Biochemist: The target is a DUF3850 domain-containing protein from unclassified Chloroflexota.

Target sequence: METEIYESDPFTAKKQNLLARFTSDYRFQKGDELYIHQGEGRPLKVRLIDVRVHLQDGGRLTRELLALKV

Starting nanobody, numbered sequentially along the chain: QVQLVETGGGLVQTGGSLRLSCKASGRIFRNSDMGWFRQAPGKERDFVAKIERSDGSTTYADSVKGRFTISRDNASNMVYLLMNNLKPEDTAVYYCAAVPKGEYGYSGGFYVKYWGQGTQVTVSS

Predicted structure:
């Protein structure tokens, strides 16, 4: 399943920066904490606040994850 | 103990100006992105402006861009909202808001941790 992780703004709850894009069948849930490795240094730690699954034409599933930095 | 206290609300004519102030406790202020929300009678609470702790970056709702300015004074633990060219549609209770690093609440669809009590702004025609 094509998956995107976005940082969200706690003041507006709106989707902002793309943090990661990948394909995976892993079952993400609200409240999951992720460490996102983006090169050198400490990974970005986030908590999922929303899981949005889209059923596309032809039955293909795609997924957006919204997250807050923790 | 009180976390955030707003002052500076009042009655003002269309086209007028007003400056709101928010005093925060020092620990919360230093670790927080700060912002302002407003709630008009019979409406949901809406985002107005925020200012980030890290670099002082500001973000505004489209309805207030160019008219309102948020600022922070870290020495006094104060956040300000300068409101110029006020319109009747700006009439609302204005709330100071704080989001400490990694600390979130959930209220009204927002992830703000701390809210002030609010200050009334009334803009007459």
């Amino acid at each position: 399943m094509e998956t995107e992780i976005y940082e969200s703004d706690p003041f507006t709850a709106k989707k902002q920066n793309l943090l990661a894009r990948f394909t995976s069948d892993y079952r993400f849930q609200k409240g999951d904490e992720l460490y996102i490795h983006q090169g050198e240094g400490r990974p970005l730690k986030v908590r999922l606040i929303d899981v949005r699954v889209h059923l596309q034409d032809g039955g293909r599933l795609t997924r957006e994850l919204l997250a807050l930095k923790v | 103990q009180v976390q955030l206290v707003e002052t500076g609300g009042g009655l003002v004519q269309t086209g007028g100006s007003l400056r709101l102030s928010c005093k925060a406790s020092g620990r919360i202020f230093r670790n927080s992105d700060m912002g302002w929300f407003r709630q008009a009678p019979g409406k949901e609470r809406d985002f107005v402006a925020k200012i980030e702790r890290s670099d002082g970056s500001t973000t505004y709702a489209d309805s207030v861009k160019g008219r309102f300015t948020i600022s922070r004074d870290n020495a006094s633990n104060m956040v300000y909202l300068l409101m110029n060219n006020l319109k009747p549609e700006d009439t609302a209770v204005y709330y100071c808001a704080a989001v400490p690093k990694g600390e979130y609440g959930y209220s009204g669809g927002f992830y703000v941790k701390y809210w002030g009590q609010g200050t009334q702004v009334t803009v007459s025609s």

Structural biologist: Every structure and binding outcome we discuss is a computational prediction, not a measurement.

Biochemist: Take the starting design as the reference, and assume D33N is introduced in the nanobody's CDR1. Is binding predicted to drop?

Structural biologist: No, it's predicted to stay about level. D33 lies against the target's F11, and asparagine keeps that contact, while the binder's V112 also settles against the ring. The two side chains have nearly the same shape, so I infer that the negative charge matters little here. The reference keeps D33.

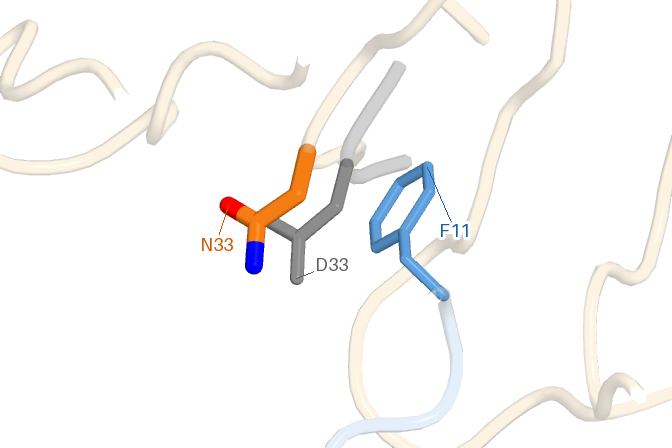
D33N beside the target's F11, with the old side chain in gray, the new one in orange and the target in blue. Dashes in these pictures mark polar contacts in a single prediction; a bond that most other predictions lack is treated as absent in the text.

Biochemist: What's your best estimate for K50N, in CDR2: does it strengthen, weaken or preserve binding?

Structural biologist: Weakens it, by this estimate. K50 forms a salt bridge with the target's D9 and also rests against F11. With asparagine, the prediction finds no reliable binding arrangement. A short, neutral side chain probably replaces neither lysine's charge nor its long hydrocarbon stem. K50 stays.

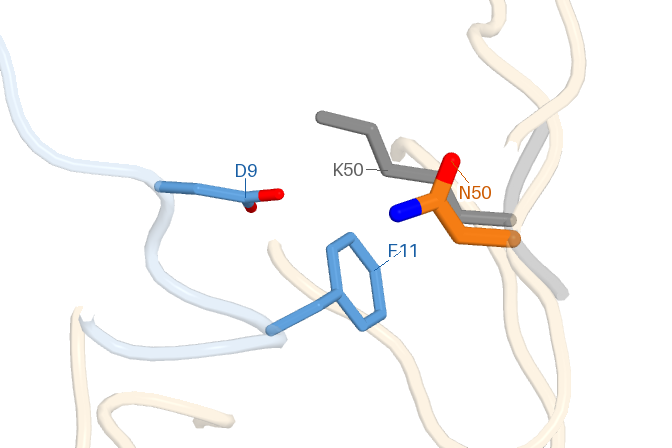
K50N with the target's D9 and F11.

Biochemist: Is Y111P, in CDR3, likely to harm binding?

Structural biologist: Yes, it's predicted to be harmful. Y111 touches the target's P10, A13, I49 and L68, and its backbone hydrogen-bonds to the backbone of P10. Proline still reaches P10, I49 and L68, but the A13 contact and the hydrogen bond disappear. Nearby, the binder's Y104 loses its packing against target K69, and its F110 leaves target T12. Proline has no backbone NH to donate and constrains the loop, which may explain these losses. We don't keep it.

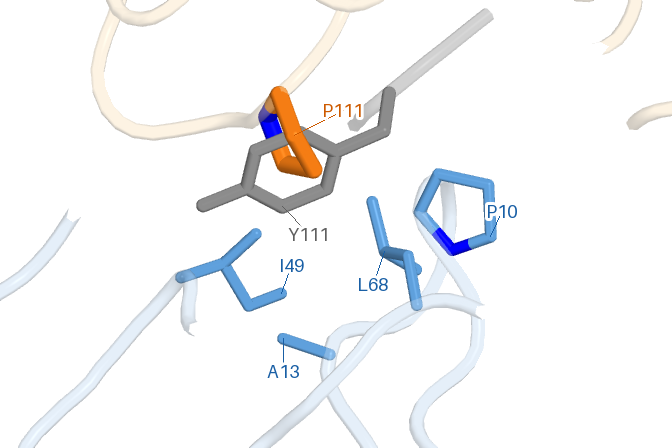
Y111P with the target's P10, A13, I49 and L68.

Biochemist: Suppose we introduce Y104W, also in CDR3. Does predicted binding fall?

Structural biologist: Yes, sharply. Y104 nestles among the target's P10, L68, K69 and V70 and hydrogen-bonds to the K69 backbone. The tryptophan variant can't be placed on the target with confidence. It is still aromatic, but it is bulkier and lacks the hydroxyl, so I suspect this site needs tyrosine's particular shape and polar tip. Y104 remains.

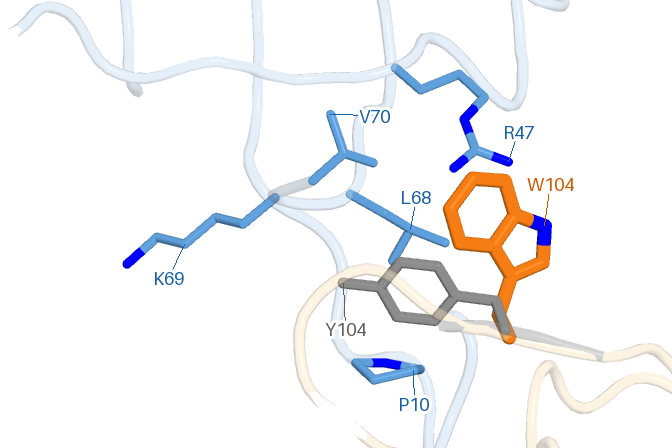
Y104W laid onto the earlier design's pose, with the target's P10, R47, L68, K69 and V70.

Biochemist: Would you estimate that D33W strengthens, weakens or preserves binding?

Structural biologist: My estimate is that it weakens it. Aspartate's contact with the target's F11 gives way to an uncertain complex. An aromatic partner for phenylalanine sounds attractive, but since asparagine is tolerated and tryptophan isn't, space is probably limited. The reference is unchanged.

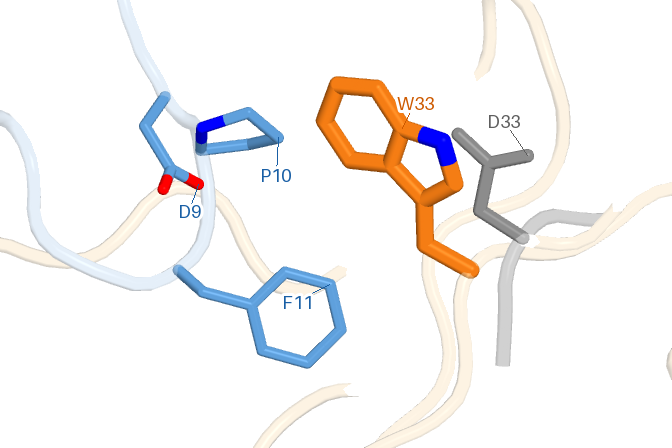
D33W with the target's D9, P10 and F11.

Biochemist: Is the mutation Y111E likely to be harmful?

Structural biologist: Yes, very harmful in the prediction. No dependable pose emerges, so I can't say which of tyrosine's contacts fails. Glutamate could in principle keep the backbone bond to the target's P10, but it would bring a negative charge toward the hydrophobic I49 and L68. The cost of shielding that charge from water is a plausible cause. We discard it.

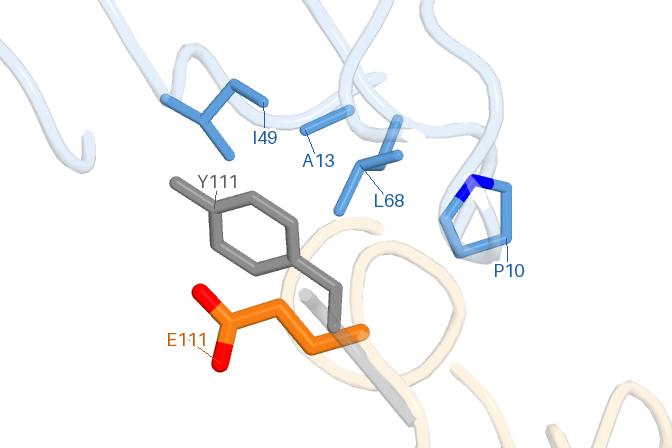
Y111E laid onto the earlier design's pose, with the target's P10, A13, I49 and L68.

Biochemist: Assume G35N, in CDR1. Is binding predicted to drop?

Structural biologist: Yes, it's predicted to drop steeply. G35 only grazes the target's F11, yet with asparagine the binder has no well-defined position on the target. My inference is that glycine's lack of a side chain leaves room for the ring. G35 stays.

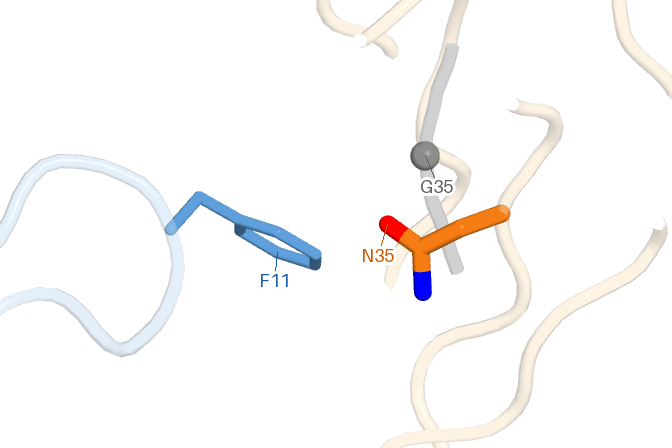
G35N with the target's F11.

Biochemist: Could you estimate whether K50Y strengthens, weakens or preserves binding?

Structural biologist: It weakens predicted binding. Tyrosine lies against both of lysine's target partners, D9 and F11, and the binder's V112 gains contact with F11, but the salt bridge is gone. Both neutral replacements fare worse than lysine, which suggests that packing alone doesn't make up for the charge pair. We keep K50.

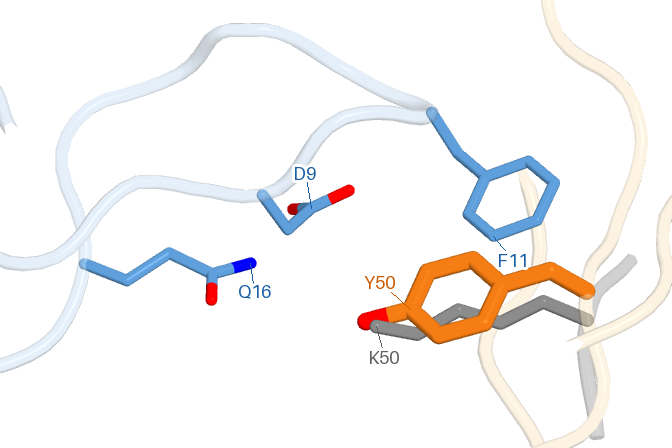
K50Y with the target's D9, F11 and Q16.

Biochemist: Is G35W likely to hurt binding?

Structural biologist: Yes, the predicted harm is large. The largest side chain replaces glycine at the edge of the target's F11, and no convincing complex results. Being hydrophobic doesn't rescue it, which fits a shortage of room. The reference stands.

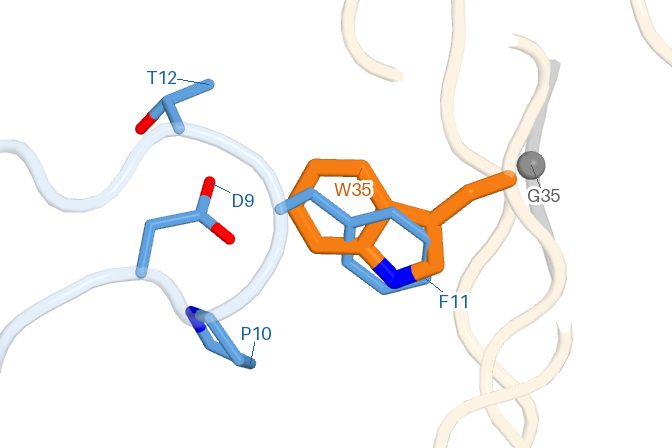
G35W laid onto the earlier design's pose, with the target's D9, P10, F11 and T12.

Biochemist: And if G35D is introduced, is binding expected to fall?

Structural biologist: Yes, it's expected to fall a long way. Again, glycine's light touch on the target's F11 gives way to an unresolved pose. Burying a charge beside that ring could add a penalty, but neutral asparagine also does badly, so crowding is the simpler reading. This one is set aside too.

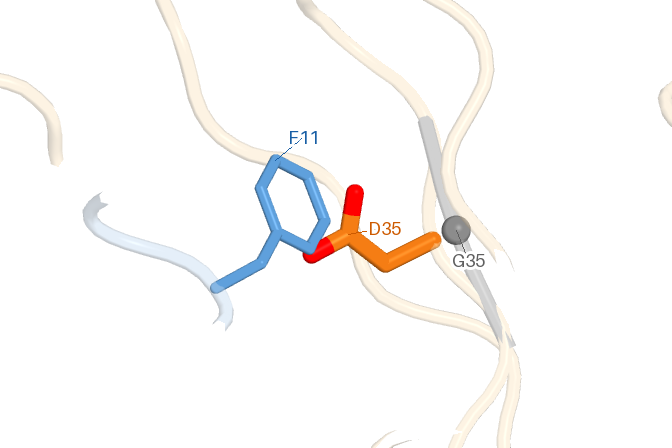
G35D laid onto the earlier design's pose, with the target's F11.

Biochemist: What's your estimate for Y111G: stronger, weaker or preserved binding?

Structural biologist: Roughly preserved, by this estimate. Tyrosine's packing vanishes, but the backbone hydrogen bond to the target's P10 survives. Other contacts shift: the binder's Y106 meets target K30 and G31, and its F110 meets target A13, while its Y104 loses both packing and hydrogen bonding with target K69. Those gains and losses may offset each other. The ring at 111 appears dispensable, but without a net gain the reference keeps it.

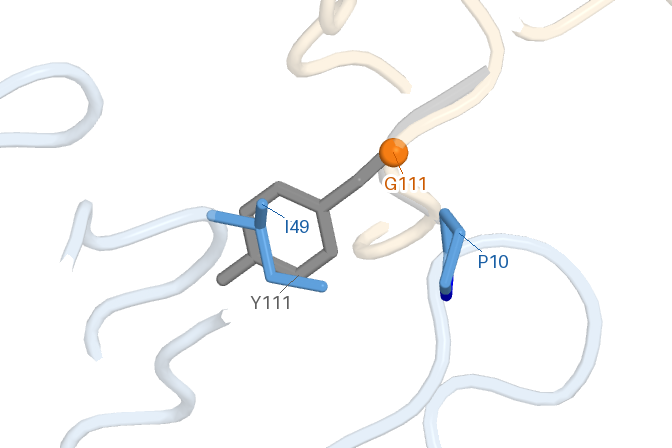
Y111G, with the old binder laid onto the new pose and the target's P10 and I49 drawn.

Biochemist: Is V112S, in CDR3, likely to be harmful?

Structural biologist: Yes, severely so in the prediction. V112 only brushes the target's P10 and F11, yet serine leaves the docking uncertain. Such slight contacts don't explain so large a loss. Valine may support the CDR3 loop or the hydrophobic surroundings of F11, but that's conjecture. V112 stays.

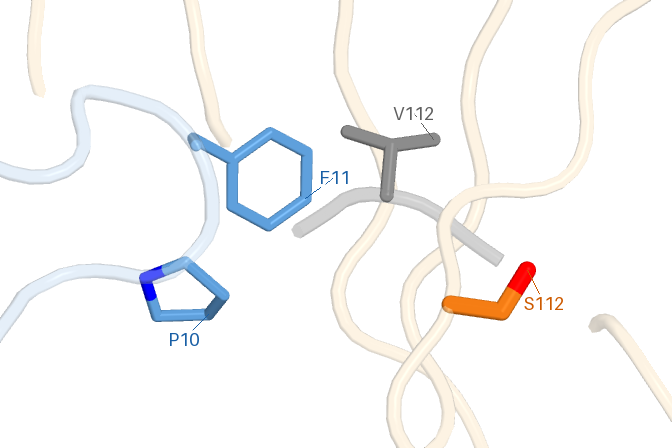
V112S laid onto the earlier design's pose, with the target's P10 and F11.

Biochemist: Assume Y111N is introduced. Is binding predicted to drop?

Structural biologist: No, it's predicted to rise. Asparagine keeps the backbone hydrogen bond to the target's P10 and still touches P10 and L68, though it gives up A13 and I49. Meanwhile the binder's Y106 comes to lie against the target's R47, I49 and L68.

I infer that the smaller side chain makes room for Y106 on that patch. Unlike glycine, asparagine retains some packing and leaves Y104's contacts intact; unlike proline, it keeps the backbone bond; and unlike glutamate, it is uncharged. The Y111N design becomes the reference.

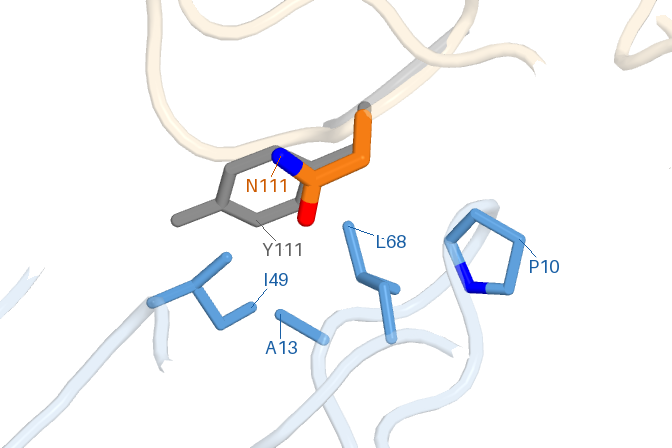
Y111N with the target's P10, A13, I49 and L68.

Biochemist: Against that reference, do you estimate that G35P strengthens, weakens or preserves binding?

Structural biologist: Weakens it greatly, by this estimate. Where glycine skims the target's F11, proline yields no trustworthy pose. It adds bulk and could also distort the backbone. Polar, charged, aromatic and cyclic replacements all fare badly, so the missing side chain seems to be what matters. We keep G35.

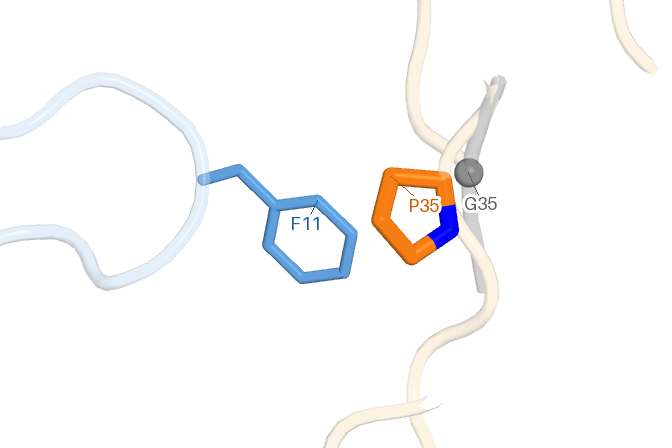
G35P laid onto the earlier design's pose, with the target's F11.

Biochemist: Is G109P, in CDR3, likely to harm binding?

Structural biologist: No, it's predicted to be beneficial. Glycine and proline both make only glancing contact with the target's A13, so this contact doesn't account for the gain. Proline restricts backbone motion and may hold the loop nearer its bound shape, just ahead of the binder's F110 and N111. That is only an inference. The reference now carries both Y111N and G109P.

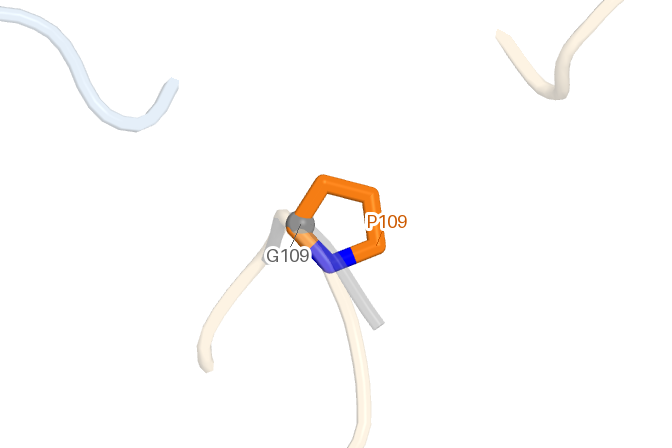
G109P, with no target residue close enough to be drawn.

Biochemist: Suppose Y104T is added to that reference. Does predicted binding drop?

Structural biologist: Yes, by a wide margin, and the binding mode becomes uncertain. Threonine has a hydroxyl, but is probably too short to cover the target's P10, L68, K69 and V70 or reproduce the hydrogen bond to the K69 backbone. With tryptophan also disfavored, neither a hydroxyl nor an aromatic ring seems sufficient alone. Y104 stays.

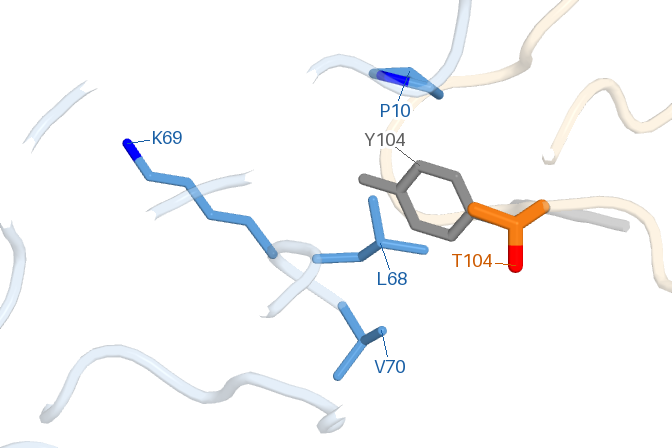
Y104T laid onto the earlier design's pose, with the target's P10, L68, K69 and V70.

Biochemist: Which design comes out best overall?

Structural biologist: The one with Y111N and G109P. It's predicted to bind far better than the starting nanobody, with a confidently modelled interface.

Final sequence: QVQLVETGGGLVQTGGSLRLSCKASGRIFRNSDMGWFRQAPGKERDFVAKIERSDGSTTYADSVKGRFTISRDNASNMVYLLMNNLKPEDTAVYYCAAVPKGEYGYSGPFNVKYWGQGTQVTVSS

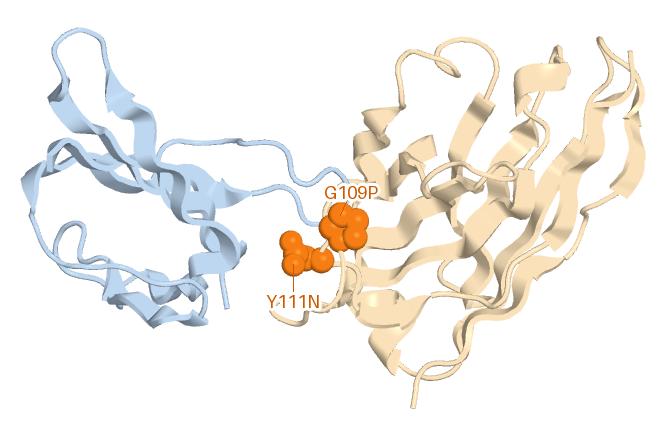
The whole final complex, with the target in pale blue, the binder in pale orange and the side chains that differ from the start as orange spheres.

Biochemist: So what does this target want from a binder?

Structural biologist: The predictions favor a close fit around the target's loop from D9 to A13, especially F11. The binder surrounds that ring with D33, V99, F110 and the framework residues F37 and F47. The last four are unchanged throughout, so their importance is inferred from contacts alone. Position 33 suits a compact aspartate or asparagine, 35 suits glycine, and 50 suits a lysine that pairs with the target's D9.

On the target's neighboring strands, the predictions favor tyrosines. The binder's Y104 covers P10 and L68 through V70, and bonds to the K69 backbone. Its Y106 covers R47, I49 and L68, and in the final model also hydrogen-bonds to R47. Position 111 does best with a small, neutral asparagine whose backbone bonds to target P10, supported by proline at 109 and valine at 112.

The changes to avoid, going by these predictions, are adding a side chain at 35 or bulk at 33, removing the charge at 50, replacing Y104, putting proline or glutamate at 111, and putting serine at 112.